The target is an endolysin.

Target sequence: MAKFKLNEQRRAFLDAIAYCEGTDNGRQQTRNHGYDVVVGGSLFSDYSKHPDRLVRLRPGLSSTAAGRYQLLSRYYDVYKKQLGLPDFGPDSQDQIALQQISERKALEDIDAGRIESAVAKCNKTWASLPGSPYGQHTYSMAVFLEQFRKAGGKVAA

Starting nanobody, numbered sequentially along the chain: QVQLVESGGGMVQPGGSLRLSCAASGFDFSIYSFSWVRRAPGKGPEWVSYINDLGLRTLYADSVKGRFTISRDNAKNTLYLQMNSLKPEDTALYYCARHPGQSTYLGYWGQGTQVTVSS

Co-folded model of the target and the binder:
């Protein structure tokens, strides 16, 4: 399969995910729209691979999440191989996120503007999304849709 | 309350096989991802295998690739680890761990099931 096309709807959905994940929300320090963010707020500069930094967030809580969409390091090698990716740069991060959305069967929903449906399908991948069932901080659907529209996305009537 | 109960461990000779089970209750099994983690005598925890909530993504530590297979049965709320071609270095206490989503981190752990591989 060819790499995923990044149309306006898909770009807007990714932007809203980044807002909810806290990497590109106007408050997180970043040199590049959240693509360089490590969980906990520090940055990385070497896009040749996933930084694979284990960050201790609090007692009993650690993560390797990195990049605009907060990918865990254990997933990187699999997606890199599957998608033929050269690195962990912004384009590669977008492709991995689109592949994860495709696995949730949400790409058509995004393209068609069925954004509430797409969010409900994806909120088991990104735990900050509206309705995510894990008991972690989530944003409201109203906030997600606001960010999606602000980024140029169109919600179907 | 969340419960994870591992079973299926035991003693086996090198080259043998075991199938571990992790019975889950107290939560919606189908929306969580899972790992198997092991702790060998005198060592810290070592991640062994992972499966996502959809069952589409499975990951293995290099030391077990080709020998171990993780699987899940959402209808039975059960996680499995099929272990073939067992080696003495696979001797460990094996735990299952529950993970929320892929973008966050921690899971609950069971009490573990002992696997001993010796001649």
């Amino acid at each position: 399969m060819a790499k995923f096309k990044l149309n306006e709807q898909r770009r807007a959905f990714l932007d809203a995910i980044a807002y909810c994940e806290g990497t590109d929300n106007g408050r997180q320090q970043t040199r590049n729209h959240g693509y360089d963010v490590v969980v906990g707020g520090s940055l990385f500069s070497d896009y040749s691979k996933h930084p694979d930094r284990l960050v201790r967030l609090r007692p009993g809580l650690s993560s390797t999440a990195a990049g605009r969409y907060q990918l865990l390091s254990r997933y990187y090698d699999v997606y890199k191989k599957q998608l033929g990716l050269p690195d962990f740069g912004p384009d590669s991060q977008d492709q991995i996120a689109l592949q994860q959305i495709s696995e949730r069967k949400a790409l058509e929903d995004i393209d068609a503007g069925r954004i509430e449906s797409a969010v409900a399908k994806c909120n088991k991948t990104w735990a900050s999304l509206p309705g995510s069932p894990y008991g972690q901080h989530t944003y409201s659907m109203a906030v997600f849709l606001e960010q999606f529209r602000k980024a140029g996305g169109k919600v179907a009537a | 309350q969340v419960q994870l109960v591992e079973s299926g461990g035991g003693m086996v000779q090198p080259g043998g096989s075991l199938r571990l089970s992790c019975a889950a209750s107290g939560f919606d099994f189908s929306i969580y991802s899972f790992s198997w983690v092991r702790r060998a005598p005198g060592k810290g925890p070592e991640w062994v295998s992972y499966i996502n909530d959809l069952g589409l993504r499975t990951l293995y530590a290099d030391s077990v690739k080709g020998r171990f297979t993780i699987s899940r049965d959402n209808a039975k709320n059960t996680l499995y680890l099929q272990m073939n071609s067992l080696k003495p270095e696979d001797t460990a206490l094996y735990y299952c761990a529950r993970h929320p989503g892929q973008s966050t981190y921690l899971g609950y752990w069971g009490q573990g099931t002992q696997v001993t591989v010796s001649s």

All structures here were computed, and every statement about binding is a prediction from a modeled interface rather than a measurement.

The first variant, Gln102Gly+Leu106Phe, left predicted affinity about the same, so the starting design stayed. In the binder's CDR3, Gln102 had rested against target Tyr75 and Thr125, with hydrogen bonds to target Gln100 and the Thr125 backbone. Glycine only grazed target Leu72, and Phe106 gave up leucine's contact with target Leu61. The contacts don't explain why these losses cost so little.

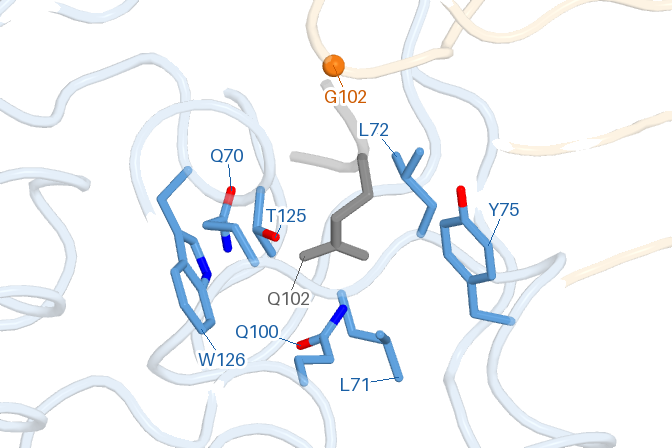
Gln102Gly near target Leu72, Tyr75, Gln100 and Thr125, with the old side chain gray, the new one orange and target residues blue. Throughout, dashed lines are the polar contacts of just the one model drawn; the text counts only contacts that most of the models share.

Thr104Asp, also in CDR3, was predicted to bind better and became the best design so far. Threonine had touched target Gln136. With the pose shifted, aspartate lay against target Ser63 and Thr64, hydrogen bonded to the side chain and backbone of Thr64, and formed a salt bridge with target Arg74. A carboxylate suits this cluster of donors and positive charge, which probably outweighed the contacts lost elsewhere.

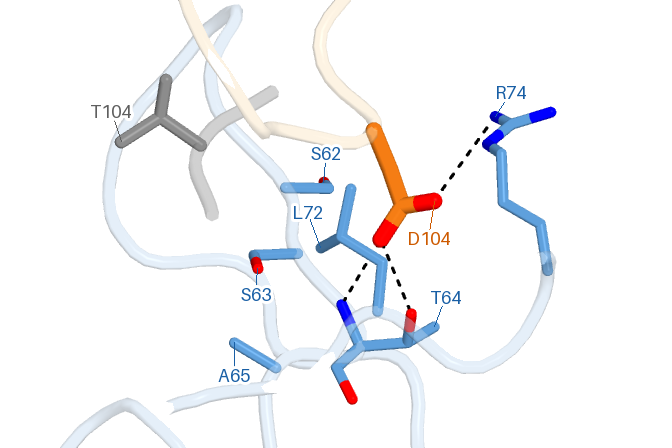
Thr104Asp near target Ser63, Thr64 and Arg74, with the old binder laid onto the new pose.

Leu54Tyr+Arg57Lys, in CDR2, underperformed in silico and was dropped. Tyr54 kept leucine's contacts with target Glu103 and Arg104 and added a hydrogen bond to Glu103. Lys57 preserved the salt bridge to that glutamate but lost arginine's contact with target Tyr75 and hydrogen bond to target Tyr79. Binder Leu56 also came away from Glu103. Poorer packing is a plausible cause, though either mutation could be responsible.

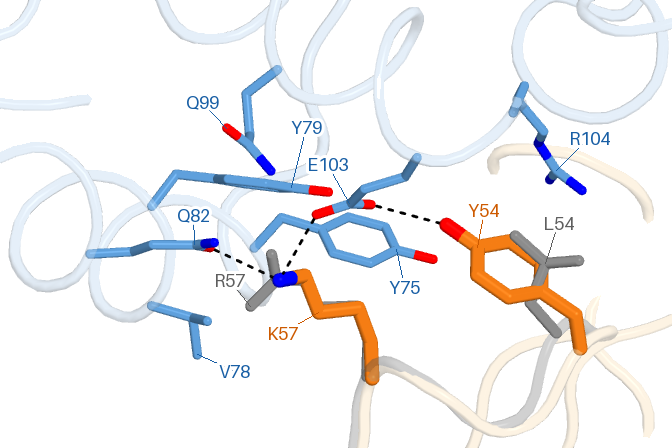
Leu54Tyr+Arg57Lys beside target Tyr75, Tyr79, Glu103 and Arg104.

With Leu54Arg, predicted affinity decreased sharply, and leucine stayed. It had lain against target Glu103 and Arg104, whereas the arginine variant could not be placed reliably. Repulsion from target Arg104 is possible, but there are no dependable new contacts to check that against.

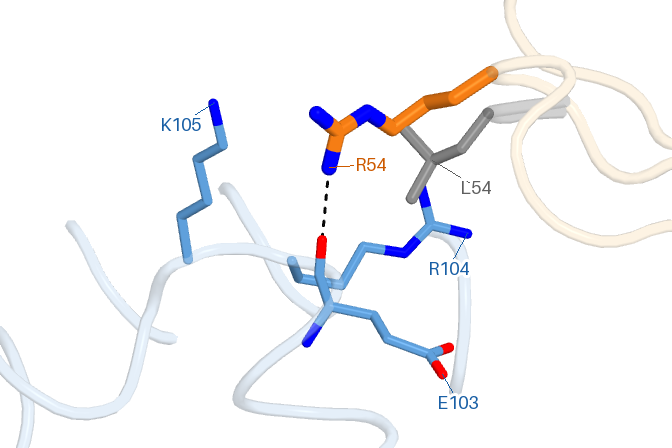
Leu54Arg with target Glu103, Arg104 and Lys105.

Arg57Ile+Gln102Asn was predicted to bind far better, and both mutations were carried forward. Ile57 kept arginine's contacts with target Tyr75, Val78 and Tyr79 while giving up the hydrogen bonds to target Tyr79 and Gln82 and the salt bridge to target Glu103. Asn102 lost glutamine's hydrogen bond to the target Lys124 backbone and made only glancing contacts. A compact hydrophobic residue may suit that largely nonpolar helical patch better than a flexible, charged one that is costly to desolvate, although this pair alone cannot assign the credit.

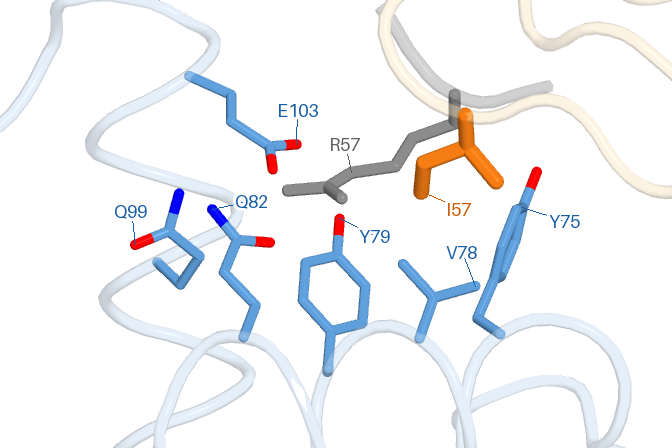
Arg57Ile among target Tyr75, Val78, Tyr79, Gln82 and Glu103.

Ile57Arg+Tyr105Pro was expected to hurt greatly and was set aside. Arg57 regained its bonds to target Gln82 and Glu103 but lacked isoleucine's contact with target Tyr75. In CDR3, Tyr105 had covered target Gly60 and Leu61, while proline merely brushed target Ser62. Binder Ser103 also lost its hydrogen bond to the Ser62 backbone, so both loops may have suffered.

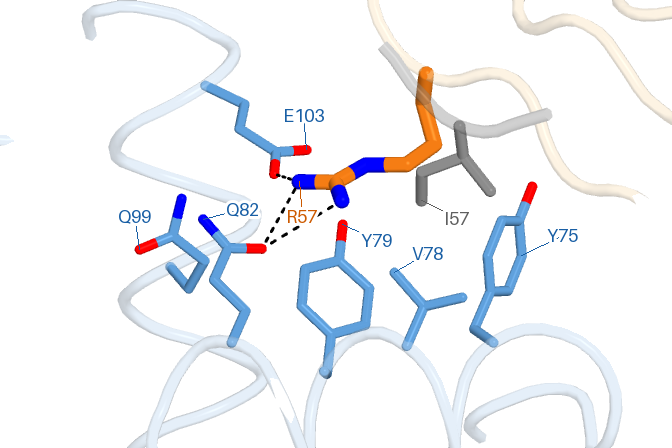
Ile57Arg with target Tyr75, Val78, Tyr79, Gln82 and Glu103.

Ile57Arg+Asp104Thr underperformed the best design so far by a wide margin in silico. This time arginine reached target Tyr75 and recovered all its earlier polar partners. Thr104, however, only skimmed target Ser62 and Arg74, losing aspartate's salt bridge and its hydrogen bonds to target Ser62 and Thr64. The restored CDR2 bonds evidently did not make up for what was removed.

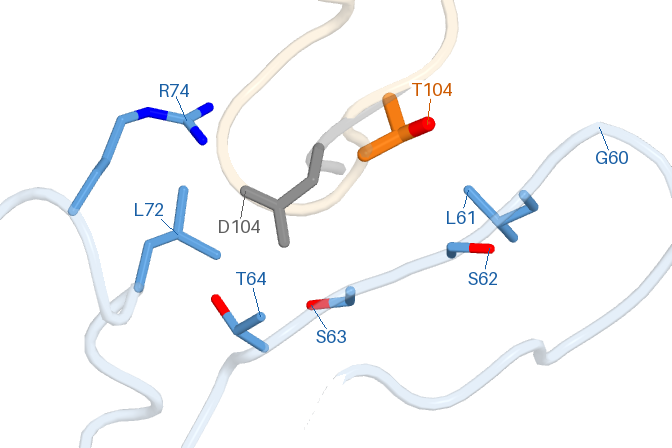
Asp104Thr near target Ser62, Thr64 and Arg74.

Ile31Thr+Asp104Val was predicted to bind worse and was not kept. In CDR1, Ile31 had nestled against target Lys124, Pro133 and Tyr134, and the smaller threonine retained only the Lys124 contact and the backbone hydrogen bond to Tyr134. Val104 touched target Ser62, but its nonpolar side chain could not replace aspartate's bonds to target Thr64 and Arg74. Either loss could have contributed.

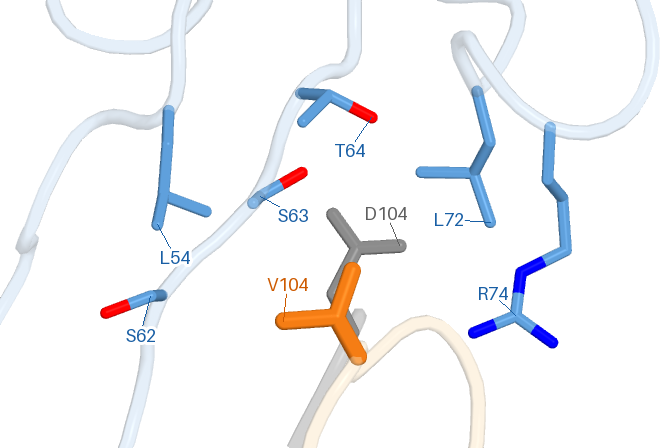
Asp104Val beside target Ser62, Thr64 and Arg74.

For His99Tyr+Asp104Ile, predicted affinity decreased, leaving the best design so far in place. In CDR3, His99 had scarcely reached target Arg74, whereas tyrosine lay against it and hydrogen bonded to it. Ile104 found hydrophobic partners in the target's Leu54 and Leu72 but abandoned aspartate's polar network. That loss may have masked any benefit from the tyrosine.

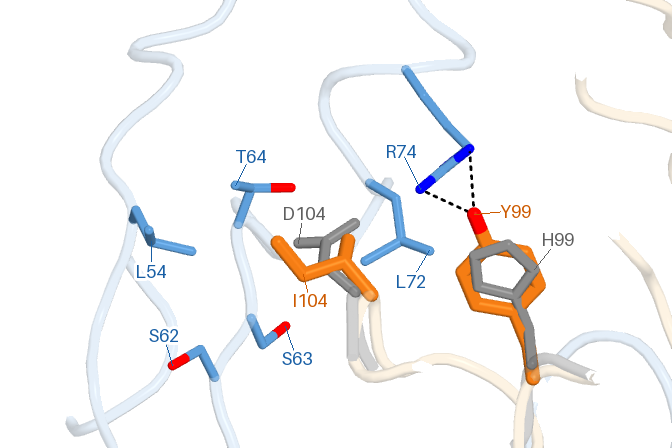
His99Tyr+Asp104Ile with target Leu54, Thr64, Leu72 and Arg74.

Asp104Thr+Tyr105Phe was predicted to bind far worse and was discarded. Thr104 hydrogen bonded to the target Ser62 backbone but no longer held target Thr64 or Arg74. Phe105 lacks only tyrosine's hydroxyl, yet it left target Gly60 and Leu61 and found no lasting partner. Binder Ser103 lost its bond to Ser62 too, suggesting that this stretch of CDR3 was less well seated.

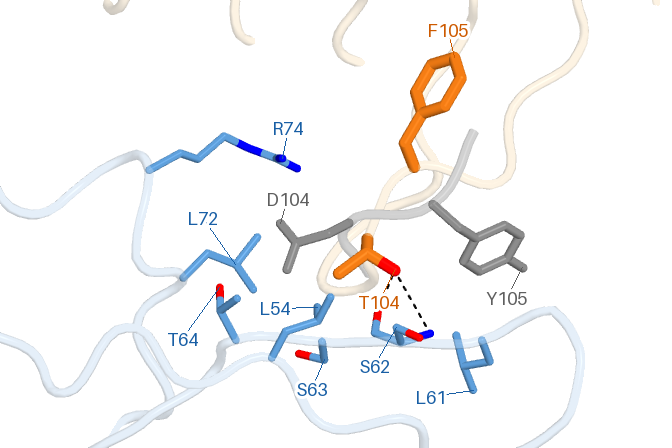
Asp104Thr+Tyr105Phe near target Leu61, Ser62, Thr64 and Arg74.

Tyr32Met+Asn102Gln performed about the same in silico and was not adopted. Methionine in CDR1 maintained tyrosine's contact with target Tyr134. The longer Gln102 settled against target Tyr75 and Thr125, while binder Ser103 lost its hydrogen bond to target Ser62. Unless the mutations offset each other, this hints that Ile57 supplied most of the earlier gain from Arg57Ile+Gln102Asn.

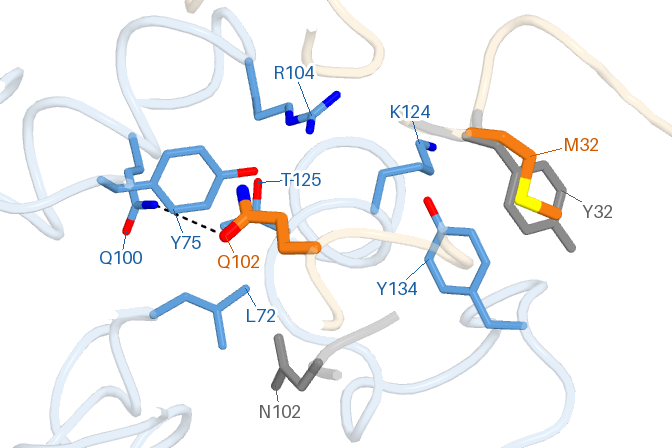
Tyr32Met+Asn102Gln near target Tyr75, Thr125 and Tyr134, with the old binder laid onto the new pose.

Leu54His+Asp104Leu brought a large decrease in predicted affinity and was dropped. It removed both the leucine that met target Glu103 and Arg104 and the aspartate that held target Thr64 and Arg74. The modeled placement was too uncertain to say what either replacement did.

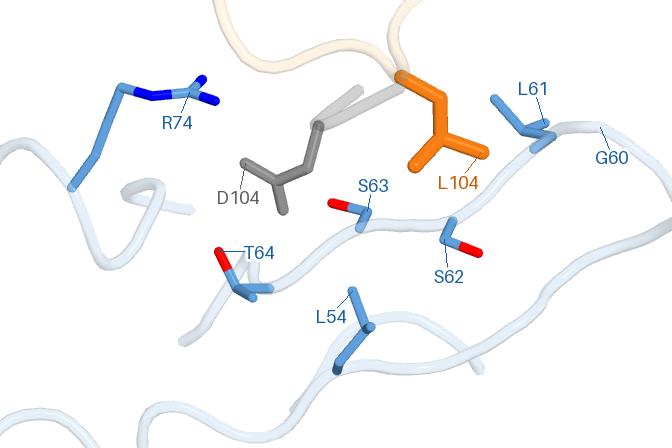
Asp104Leu near target Ser62, Thr64 and Arg74, with the variant laid onto the earlier design's pose.

Asp104Thr alone was expected to hurt, so aspartate stayed. Threonine offered a hydrogen bond to the target Ser62 backbone but nothing to target Thr64 or Arg74, supporting a preference for the carboxylate. The decline was smaller than when Ile57Arg or Tyr105Phe accompanied it, which suggests that each of those carried its own cost.

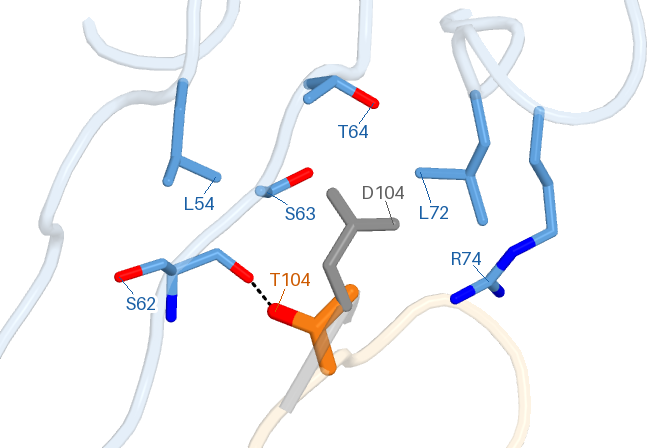
Asp104Thr with target Ser62, Ser63, Thr64 and Arg74.

His99Tyr+Ser103Leu outperformed the best design so far in silico and replaced it. Tyr99 made firmer contact with target Arg74 than histidine had. Leu103 traded serine's hydrogen bond to the target Ser62 backbone for hydrophobic contact with target Leu61, and its own backbone hydrogen bonded to Arg74. Engaging that arginine more fully while retaining binder Asp104 probably helped, though neither mutation was tested alone.

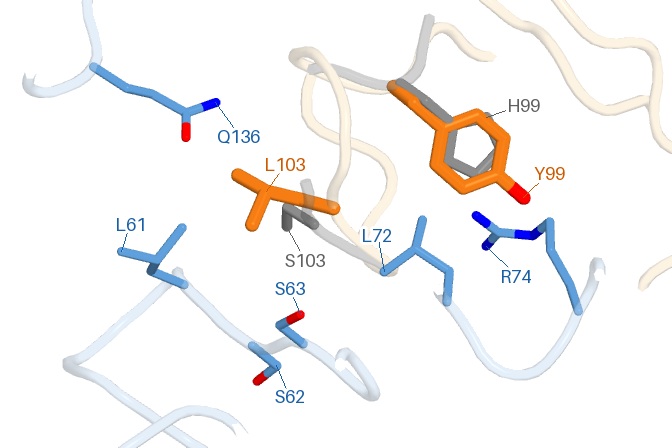
His99Tyr+Ser103Leu beside target Leu61, Ser62 and Arg74.

With Ile31Asp+Tyr99Thr, predicted affinity was essentially unchanged, and neither mutation was kept. Asp31 gained a salt bridge to target Lys124 and retained the backbone hydrogen bond to target Tyr134, though not isoleucine's packing there. Binder Asp53 also paired with Lys124, and binder Pro100 and Gly101 picked up Tyr134. Meanwhile, Thr99 and the binder's Leu103 backbone lost hold of target Arg74. Gains at one patch may have balanced losses at the other.

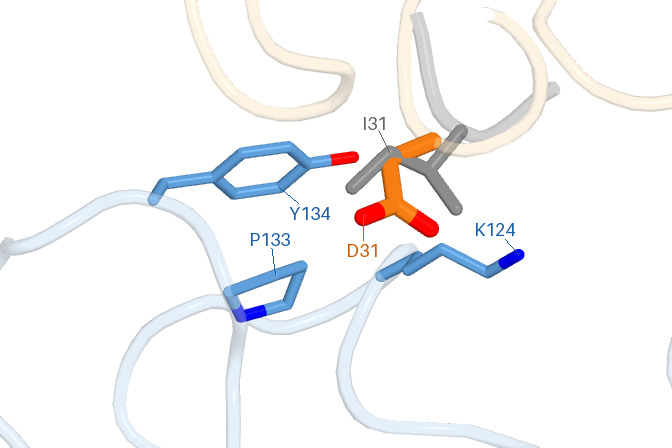
Ile31Asp with target Lys124, Pro133 and Tyr134.

Asn102Pro+Leu103Val increased predicted affinity and was kept. Asn102 had by then been touching target Leu72 and hydrogen bonding to the target Thr125 backbone, whereas proline sat against target Ala127 and Tyr134. Val103 lost leucine's contact with target Leu61 but preserved the backbone bond to target Arg74. Nearby, binder Asp104 gained target Leu72 and binder Tyr105 left target Gly60. Proline may have added nonpolar contact while stiffening CDR3, but its effect cannot be separated from valine's.

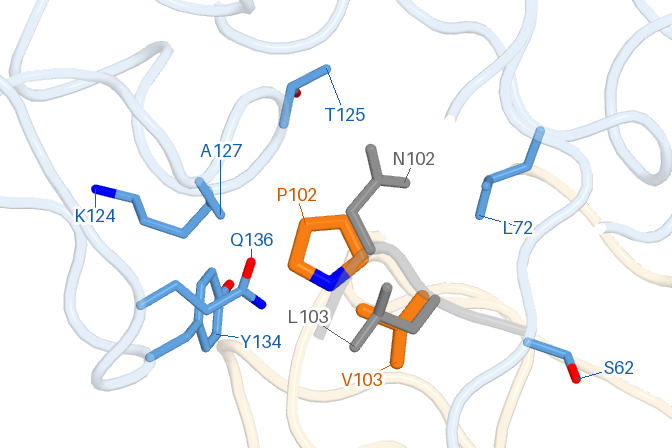
Asn102Pro+Leu103Val near target Leu72, Thr125, Ala127 and Tyr134.

That variant was the best overall and was predicted to bind far better than the start. It carried Arg57Ile+His99Tyr+Gln102Pro+Ser103Val+Thr104Asp, and its interface was modeled with confidence.

Final sequence: QVQLVESGGGMVQPGGSLRLSCAASGFDFSIYSFSWVRRAPGKGPEWVSYINDLGLITLYADSVKGRFTISRDNAKNTLYLQMNSLKPEDTALYYCARYPGPVDYLGYWGQGTQVTVSS

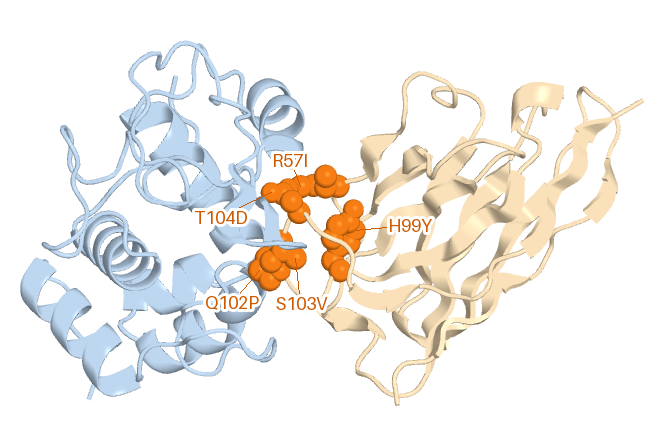
The final complex, with the target pale blue, the binder pale orange and side chains that differ from the start shown as orange spheres.

For this target, the predictions most clearly favored aspartate at binder position 104, linking target Thr64 and Arg74, and isoleucine at 57 against target Tyr75, Val78 and Tyr79. As parts of paired changes in CDR3, they also favored tyrosine at 99 beside Arg74, proline at 102 against target Ala127 and Tyr134, and an aliphatic residue at 103 with its backbone bonded to Arg74. They supported keeping binder Leu54 against target Glu103 and Arg104, and binder Tyr105 against target Leu61.

The rest of the modeled interface included binder Ile31 and Tyr32 around target Tyr134, binder Tyr50 hydrogen bonded to target Tyr75, and binder Asp53 paired with target Arg104, although Tyr50 and Asp53 were never varied.

The predictions argued against threonine at binder position 104 and arginine at 54 or 57. On the weaker evidence of paired mutations, they also disfavored hydrophobic residues at 104, tyrosine or histidine at 54, lysine at 57, and proline or phenylalanine at 105. Extra salt bridges were no guarantee of better predicted binding: the favored design put charge where the target offered both an opposite charge and hydrogen bond donors, and a compact nonpolar side chain on the hydrophobic helix face.